The target was a Lar family restriction alleviation protein from Zoogloeaceae.

Target sequence: MIPDALPCPFCGGAATVEDEPWVFGVRIARGLCLDCGAHGKEVQFRPGPDDGARDEAHYAAACAWNTRA

Starting nanobody, numbered sequentially along the chain: QVQLQESGGGLVQAGGSLRLSCAASERLSNFKIMGWFRQGPGKEREFAAAIAIKIDRTYYADSVKGRFTISRDNDKNTVYLQMNSLKPDDTAVYYCAALVRSKGGYYYEPDFYDYWGQGTQVTVSS

Modelled complex:
Amino acid sequence: MIPDALPCPFCGGAATVEDEPWVFGVRIARGLCLDCGAHGKEVQFRPGPDDGARDEAHYAAACAWNTRA
Amino acid sequence: QVQLQESGGGLVQAGGSLRLSCAASERLSNFKIMGWFRQGPGKEREFAAAIAIKIDRTYYADSVKGRFTISRDNDKNTVYLQMNSLKPDDTAVYYCAALVRSKGGYYYEPDFYDYWGQGTQVTVSS
Repeated sequence: MIPDALPCPFCGGAATVEDEPWVFGVRIARGLCLDCGAHGKEVQFRPGPDDGARDEAHYAAACAWNTRA
Repeated sequence: QVQLQESGGGLVQAGGSLRLSCAASERLSNFKIMGWFRQGPGKEREFAAAIAIKIDRTYYADSVKGRFTISRDNDKNTVYLQMNSLKPDDTAVYYCAALVRSKGGYYYEPDFYDYWGQGTQVTVSS
């Protein structure tokens, strides 16, 4: 089960996990504050034919986001 | 109490376009993120698109990426979903959703959102 992202440690705002393209077919996942735009540590992954790599990257990004207290 | 009202649904031939509107009863700046979900016949409600209002970020399901565009008009308190290159598989009731609370979660999960509209039917004929 992928953990829920906690509220933003900087402003208390809403938060989510997103991913976006990087370079050479690699993507970056990270936690992101929907209010102030703060982001967590970036987790690189290479998408595969299913959602497994993305799910693992989102899990790691949420965990990194949640440990920023 | 936030109210969301969808409009713009209808019947369209495959390859056609429609623009859905979601009018909100409050300023868009009161929302963290607004999204569109859809529920096809015999299917579960699934994520289509979302826009994070304050940071102006957009997200799309892989099934609609490149064909659908989410946008907003702050003056009209309205979010739009422009749907191009429509396919019969896009047939569904489309729901507008909004998050107001300060919480964490995943933008593609329905339980992340606080408020929902009543839905508007989109039917794509072959």

Nothing here was measured: the structures and the outcomes alike are computer predictions.

The first round made the changes I55A + L99G in the binder. I55, in CDR2, had rested against the target's L32 and L34, while L99, in CDR3, only grazed target A14 and L34. The pair was predicted to be strongly deleterious, leaving the starting design as the running best. The variant could not be placed reliably on the target, perhaps because shortening both side chains removed nonpolar surface that had covered the target's leucines.

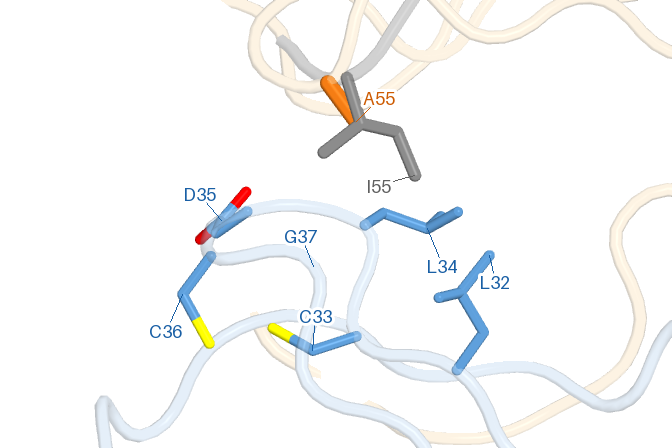
I55A beside target L32 and L34, with the old side chain in gray, the new one in orange and target residues in blue. Dashes in these pictures mark polar contacts in a single prediction; the text goes by what most predictions agree on, which may be fewer bonds.

Round two tried K103R + Y106F in CDR3. K103 had shared a backbone hydrogen bond with target A15. Y106 had lain against target I2, P3, D4 and V17, hydrogen bonding to the P3 backbone. This combination was predicted to be beneficial and became the running best. R103 kept the backbone bond, while F106 settled against target V17, H58 and A62, and binder S102 gained a bond to the backbone of target G12. Without its hydroxyl, the ring may have suited that largely nonpolar spot, though either change could have supplied the gain.

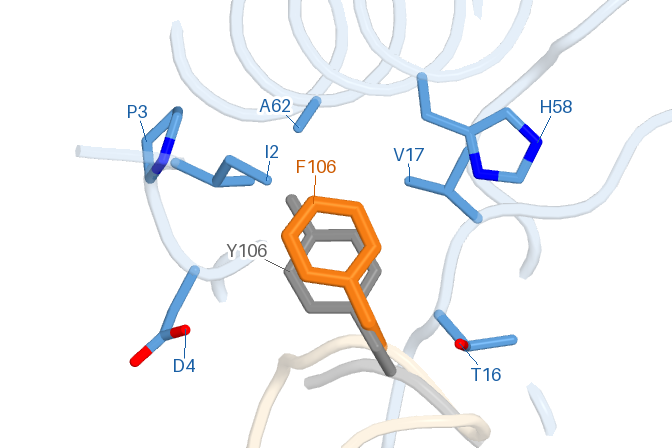
Y106F among target I2, P3, D4, V17, H58 and A62.

Next came K32G + I55S. K32, in CDR1, had touched target A14, L34 and D35, forming a salt bridge with D35, and I55 had covered target L32 and L34. The predicted effect was severely deleterious. No dependable complex emerged, plausibly because glycine gave up the charge pair and a small, polar serine was a poor partner for leucines.

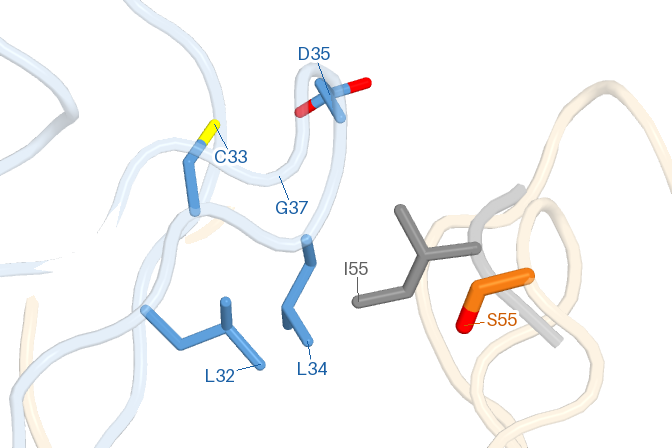
I55S near target L32 and L34, with the variant laid onto the earlier design's pose.

Round four combined S102N + G104S. S102 had touched target G13 and bonded to the G12 backbone, while G104 had made a backbone hydrogen bond with target A5. These changes were predicted to be about neutral and were not kept. N102 added a bond to the backbone of target A14, and S104 touched target A5 and bonded to A15, but binder R103 lost its own bond to A15. Gains and losses may have cancelled.

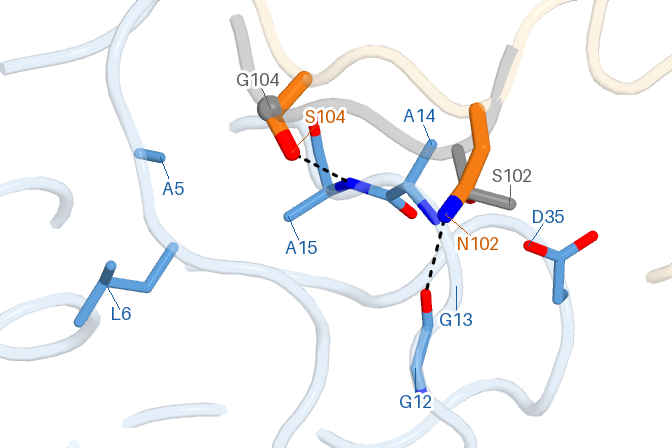
S102N + G104S with target A5, G12, G13, A14 and A15.

In round five the changes were I33L + F106Y. I33, in CDR1, had leaned on target L34, and F106 on target V17, H58 and A62. Together they were predicted to be deleterious. L33 still reached L34, although binder K32 no longer did, and the restored tyrosine swung back toward target I2 and P3. That fitted a preference for phenylalanine over tyrosine, but the reshaped side chain at 33 could also have mattered.

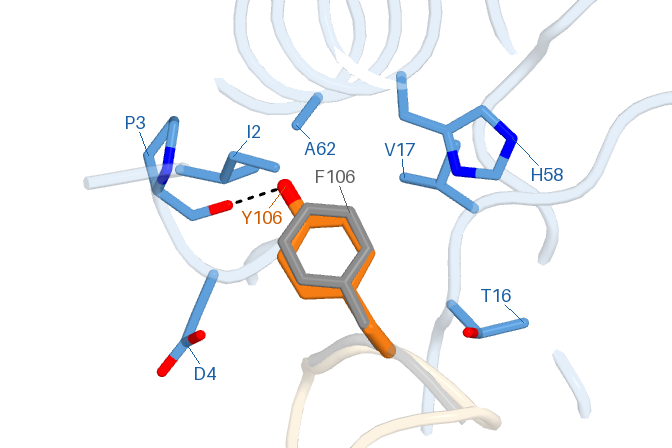
F106Y with target I2, P3, V17, H58 and A62.

G105Q + F112L followed, both in CDR3. The backbone of G105 had hydrogen bonded to target A15 and T16, and F112 had sat against target L34. A strongly deleterious effect was predicted, with no trustworthy binding geometry. Glutamine might have disturbed the close approach of the backbones, or leucine might have covered L34 less well than the larger ring.

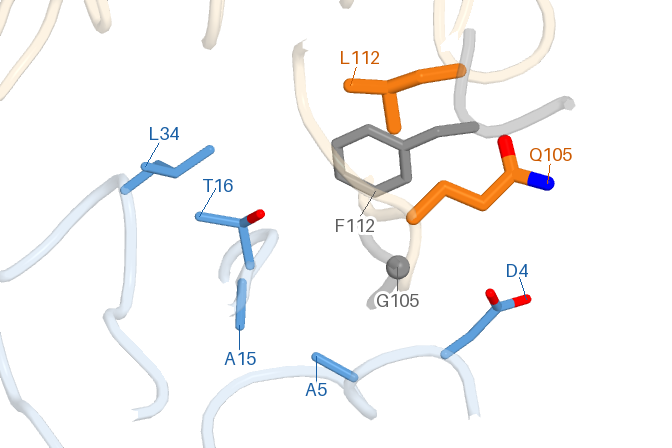
G105Q + F112L near target A5, A15, T16 and L34.

Round seven paired R103S + F106Y. R103 had held target A15 through its backbone, and F106 had contacted target V17, H58 and A62. The result was predicted to be deleterious. Serine preserved the A15 bond, Y106 again turned toward target I2 and P3, and the loop lost its bonds to target G12 and A5. Tyrosine was once more a suspect, as was the loss of positive charge.

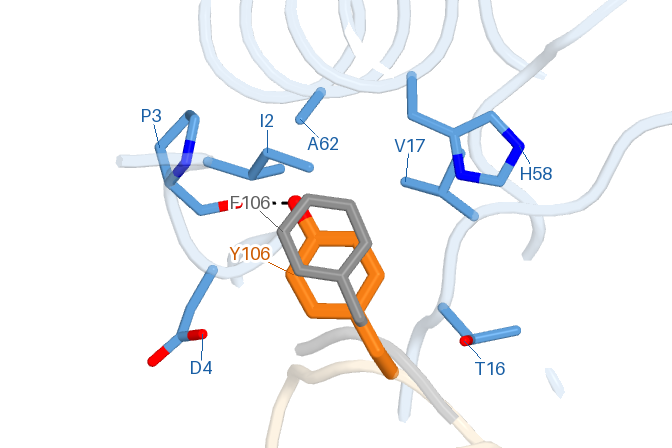
F106Y amid target I2, P3, D4, V17, H58 and A62.

The eighth round introduced G104Q + Y108W. G104 had bonded to the backbone of target A5, while Y108 had both touched and hydrogen bonded to target H58. The prediction was sharply deleterious, and the binder's position became uncertain. Both replacements added bulk, so crowding along CDR3 was a possible cause.

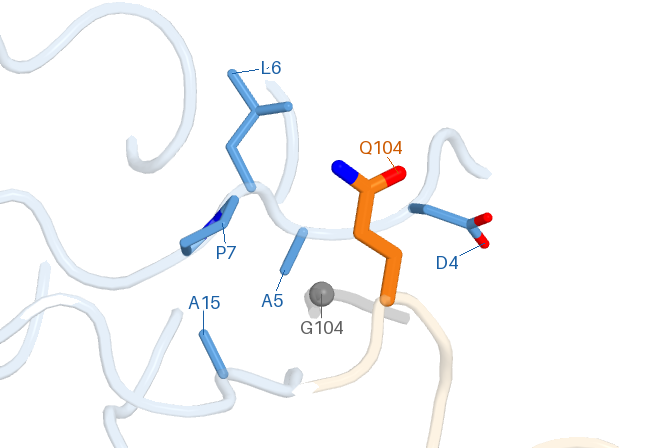
G104Q next to target D4, A5, L6, P7 and A15.

Round nine tested Y59W + G105K. Y59, in CDR2, had lain against target E18 and hydrogen bonded to it, and the G105 backbone had engaged target A15 and T16. This pair was predicted to be deleterious. W59 retained the E18 bond and also reached target L32. K105 kept T16 but exchanged A15 for bonds to target I2 and V17, while the binder's framework residue D62 lost a salt bridge with target R54. The new contacts may have come at the price of shifting the binder.

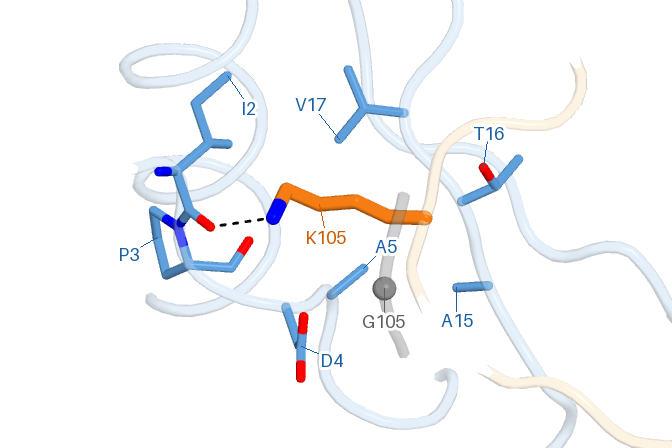
G105K with target I2, A15, T16 and V17.

Then came R57Y + R103I. R57, in CDR2, had formed a salt bridge with target E18 while lying near the positive target R30, and R103 had bonded to the target's A15 backbone. In the prediction these changes were deleterious. Y57 rested on target E18 and L32, and I103 maintained the backbone bond. Aromatic contact apparently did not make up for the lost charges, though the cost could not be assigned to either arginine.

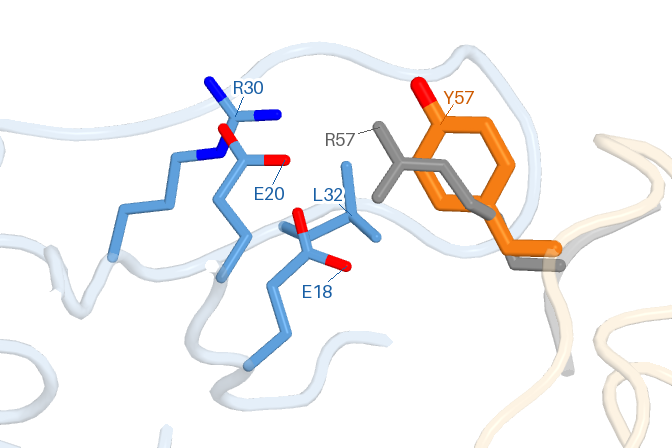
R57Y facing target E18, E20, R30 and L32.

Round eleven made K54Y + R57I in CDR2. K54 had been paired with target D35, and R57 with target E18. The changes were predicted to be highly deleterious. There was no reliable complex to inspect, but neither new side chain could form a salt bridge, which probably left these acidic residues poorly matched.

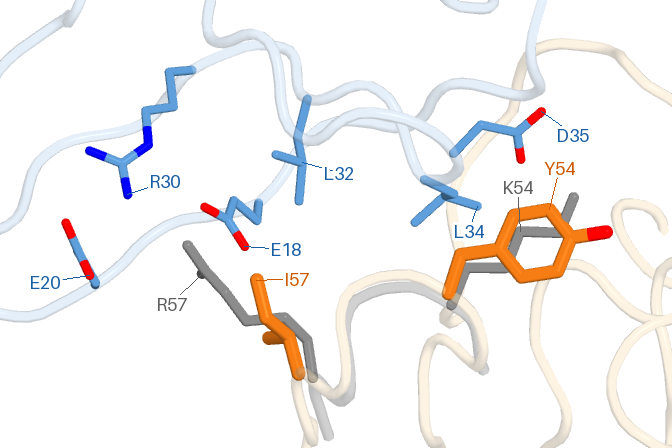
K54Y + R57I near target E18, E20, R30 and D35.

Round twelve stayed in that loop with I55G + Y59N. I55 had contacted target L32 and L34, and Y59 target E18. The predicted outcome was strongly deleterious, with no well-defined placement of the binder. Glycine presumably left the leucines uncovered, and asparagine may have been too short to stand in for tyrosine.

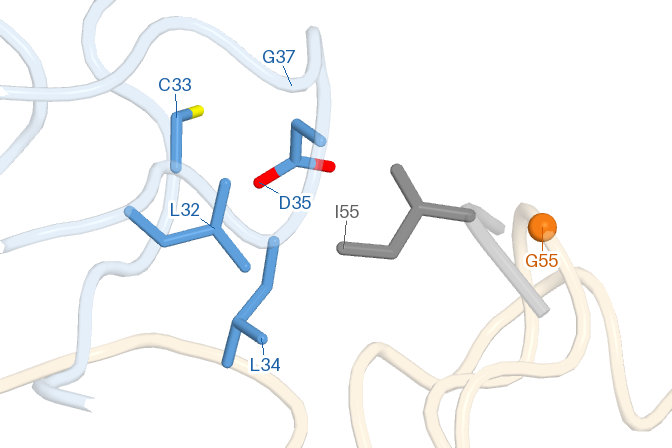
I55G beside target L32 and L34, with the variant superimposed on the earlier design's pose.

Y59T + Y108W made up round thirteen. These tyrosines had touched and hydrogen bonded to target E18 and H58, respectively. Replacing them was predicted to be severely deleterious, and the complex could not be modelled with confidence. Threonine may have fallen short of E18, or tryptophan may have fitted badly beside H58, as was also possible in round eight.

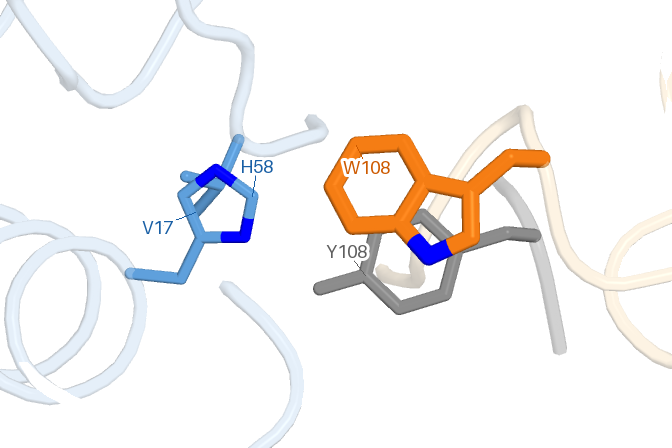
Y108W alongside target V17 and H58.

Round fourteen brought K32L + R103S. K32 had spanned target A14, L34 and D35, and R103 had bonded to the backbone of target A15. The effect was predicted to be highly deleterious, without a convincing bound arrangement. R103S had been part of a milder setback in round seven, so suspicion fell on losing the salt bridge to D35, which leucine could not supply.

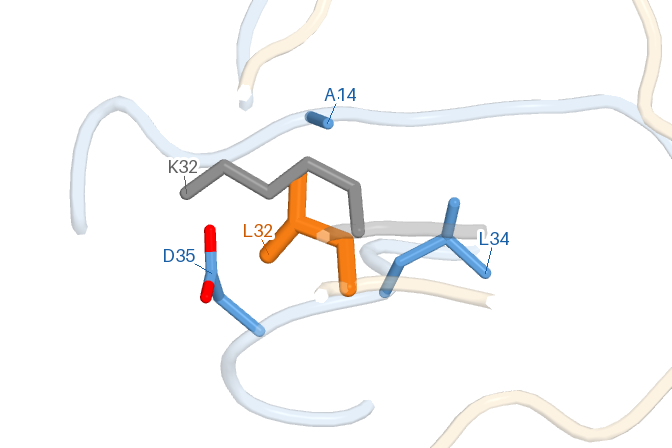
K32L by target A14, L34 and D35.

In round fifteen, R103Y + G104E changed neighbours whose backbones had bonded to target A15 and A5, respectively. A large deleterious effect was predicted. The binder found no clear seat, possibly because the loop had become bulkier and more negative close to target D4.

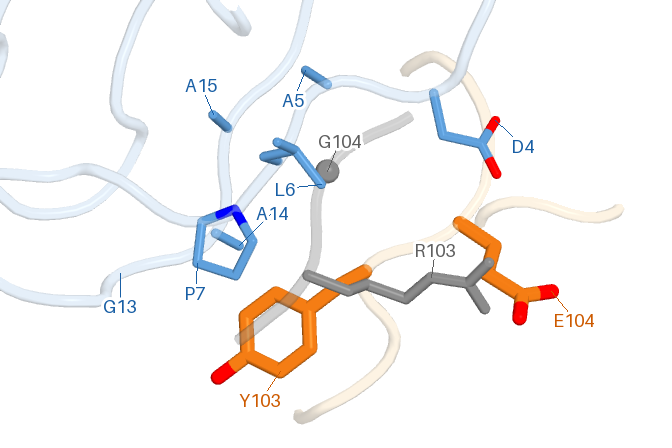
R103Y + G104E near target D4, A5, P7 and A15.

The sixteenth round tried R103H + Y108F. R103 had made its backbone bond with target A15, and Y108 had engaged target H58. The combination was predicted to be deleterious. H103 retained the backbone bond, but F108 had no lasting contact with the target. This suggested that the tyrosine hydroxyl had helped hold the ring by H58, although the weaker charge at 103 could have contributed to the decline.

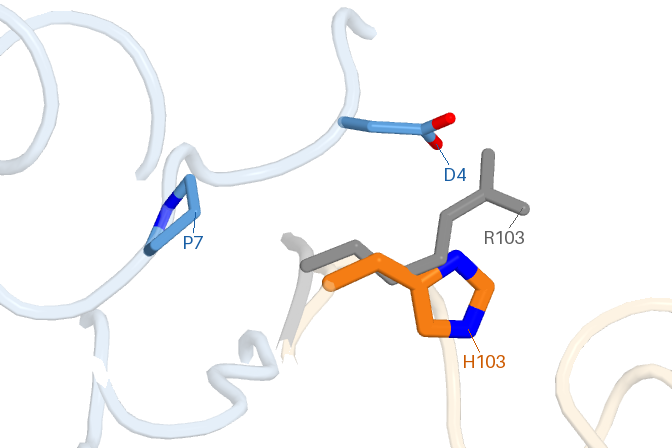
R103H with target D4 and P7.

Round seventeen applied R103D + G104S to the residues that had bonded with the backbone at target A15 and A5. These changes were predicted to be deleterious. S104 bonded to both A5 and A15, but D103 lost its bond and only brushed target A14, and binder S102 let go of target G12 and G13. Since G104S had been tolerated alongside S102N, aspartate was the likelier cause, perhaps through repulsion from target D4.

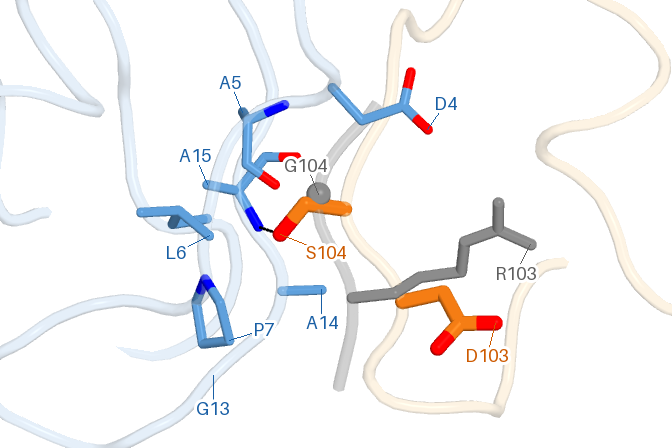
R103D + G104S among target D4, A5, G13, A14 and A15.

Round eighteen tested F31L + F106K. F31, in CDR1, had made no persistent target contact, while F106 had lain against target V17, H58 and A62. The pair was predicted to be strongly beneficial and became the running best. K106 formed a salt bridge with target D4, touched target I2 and hydrogen bonded to its backbone. The backbone bond to target A5 passed from binder G104 to G105, and binder E109 now lay near the similarly charged D4. Lysine's long, positively tipped side chain probably suited the target's N-terminal stretch. L31 still made no steady contact, though an indirect contribution could not be excluded.

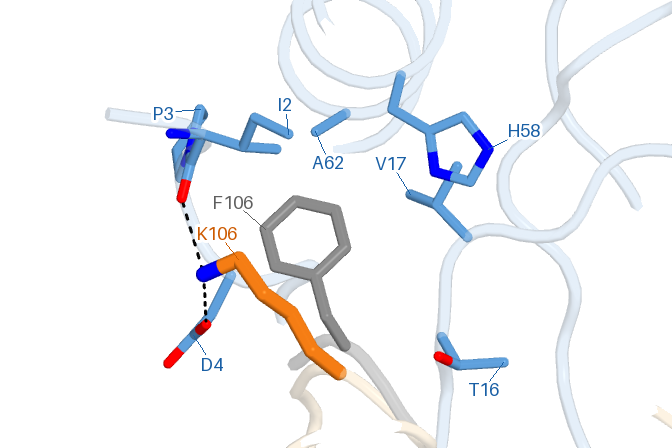
F106K with target I2, D4, V17, H58 and A62.

The best design overall carried F31L + K103R + Y106K relative to the start, and these changes together were predicted to be strongly beneficial, with a confidently modelled interface.

Final sequence: QVQLQESGGGLVQAGGSLRLSCAASERLSNLKIMGWFRQGPGKEREFAAAIAIKIDRTYYADSVKGRFTISRDNDKNTVYLQMNSLKPDDTAVYYCAALVRSRGGKYYEPDFYDYWGQGTQVTVSS

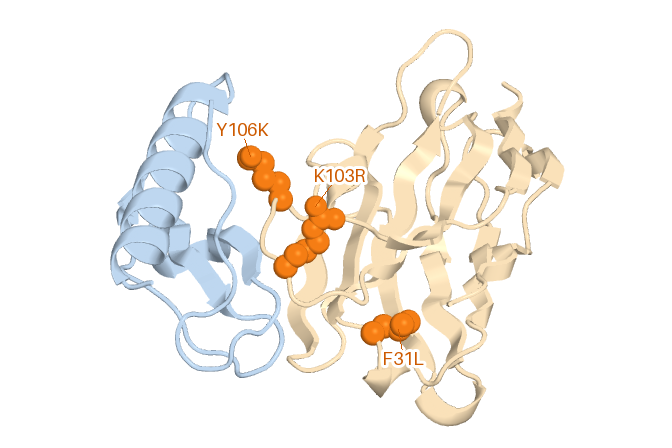
The whole final complex, with the target in pale blue, the binder in pale orange and the side chains that differ from the start as orange spheres.

For this target, the predictions favored positive side chains facing acidic ones: binder K32 and K54 at target D35, R57 at target E18 and E20, and K106 at target D4. They favored substantial nonpolar cover for target L34 from binder I33, I55 and F112, with I55 also covering target L32, and a tyrosine at binder position 59 to hydrogen bond with target E18.

In CDR3 they favored a backbone running close to target A5, A15 and T16, with arginine at 103 and glycines at 104 and 105, although serine at 104 was tolerated in one pairing. Y108 was also best left alone, though its contact with target H58 was absent from the final model. Because changes always came in pairs, each single-position preference remained an inference. The patterns to avoid were removing the salt bridges, shrinking the side chains at 55 and 59, adding bulk at the two glycines, and placing negative charge at 103 or 104.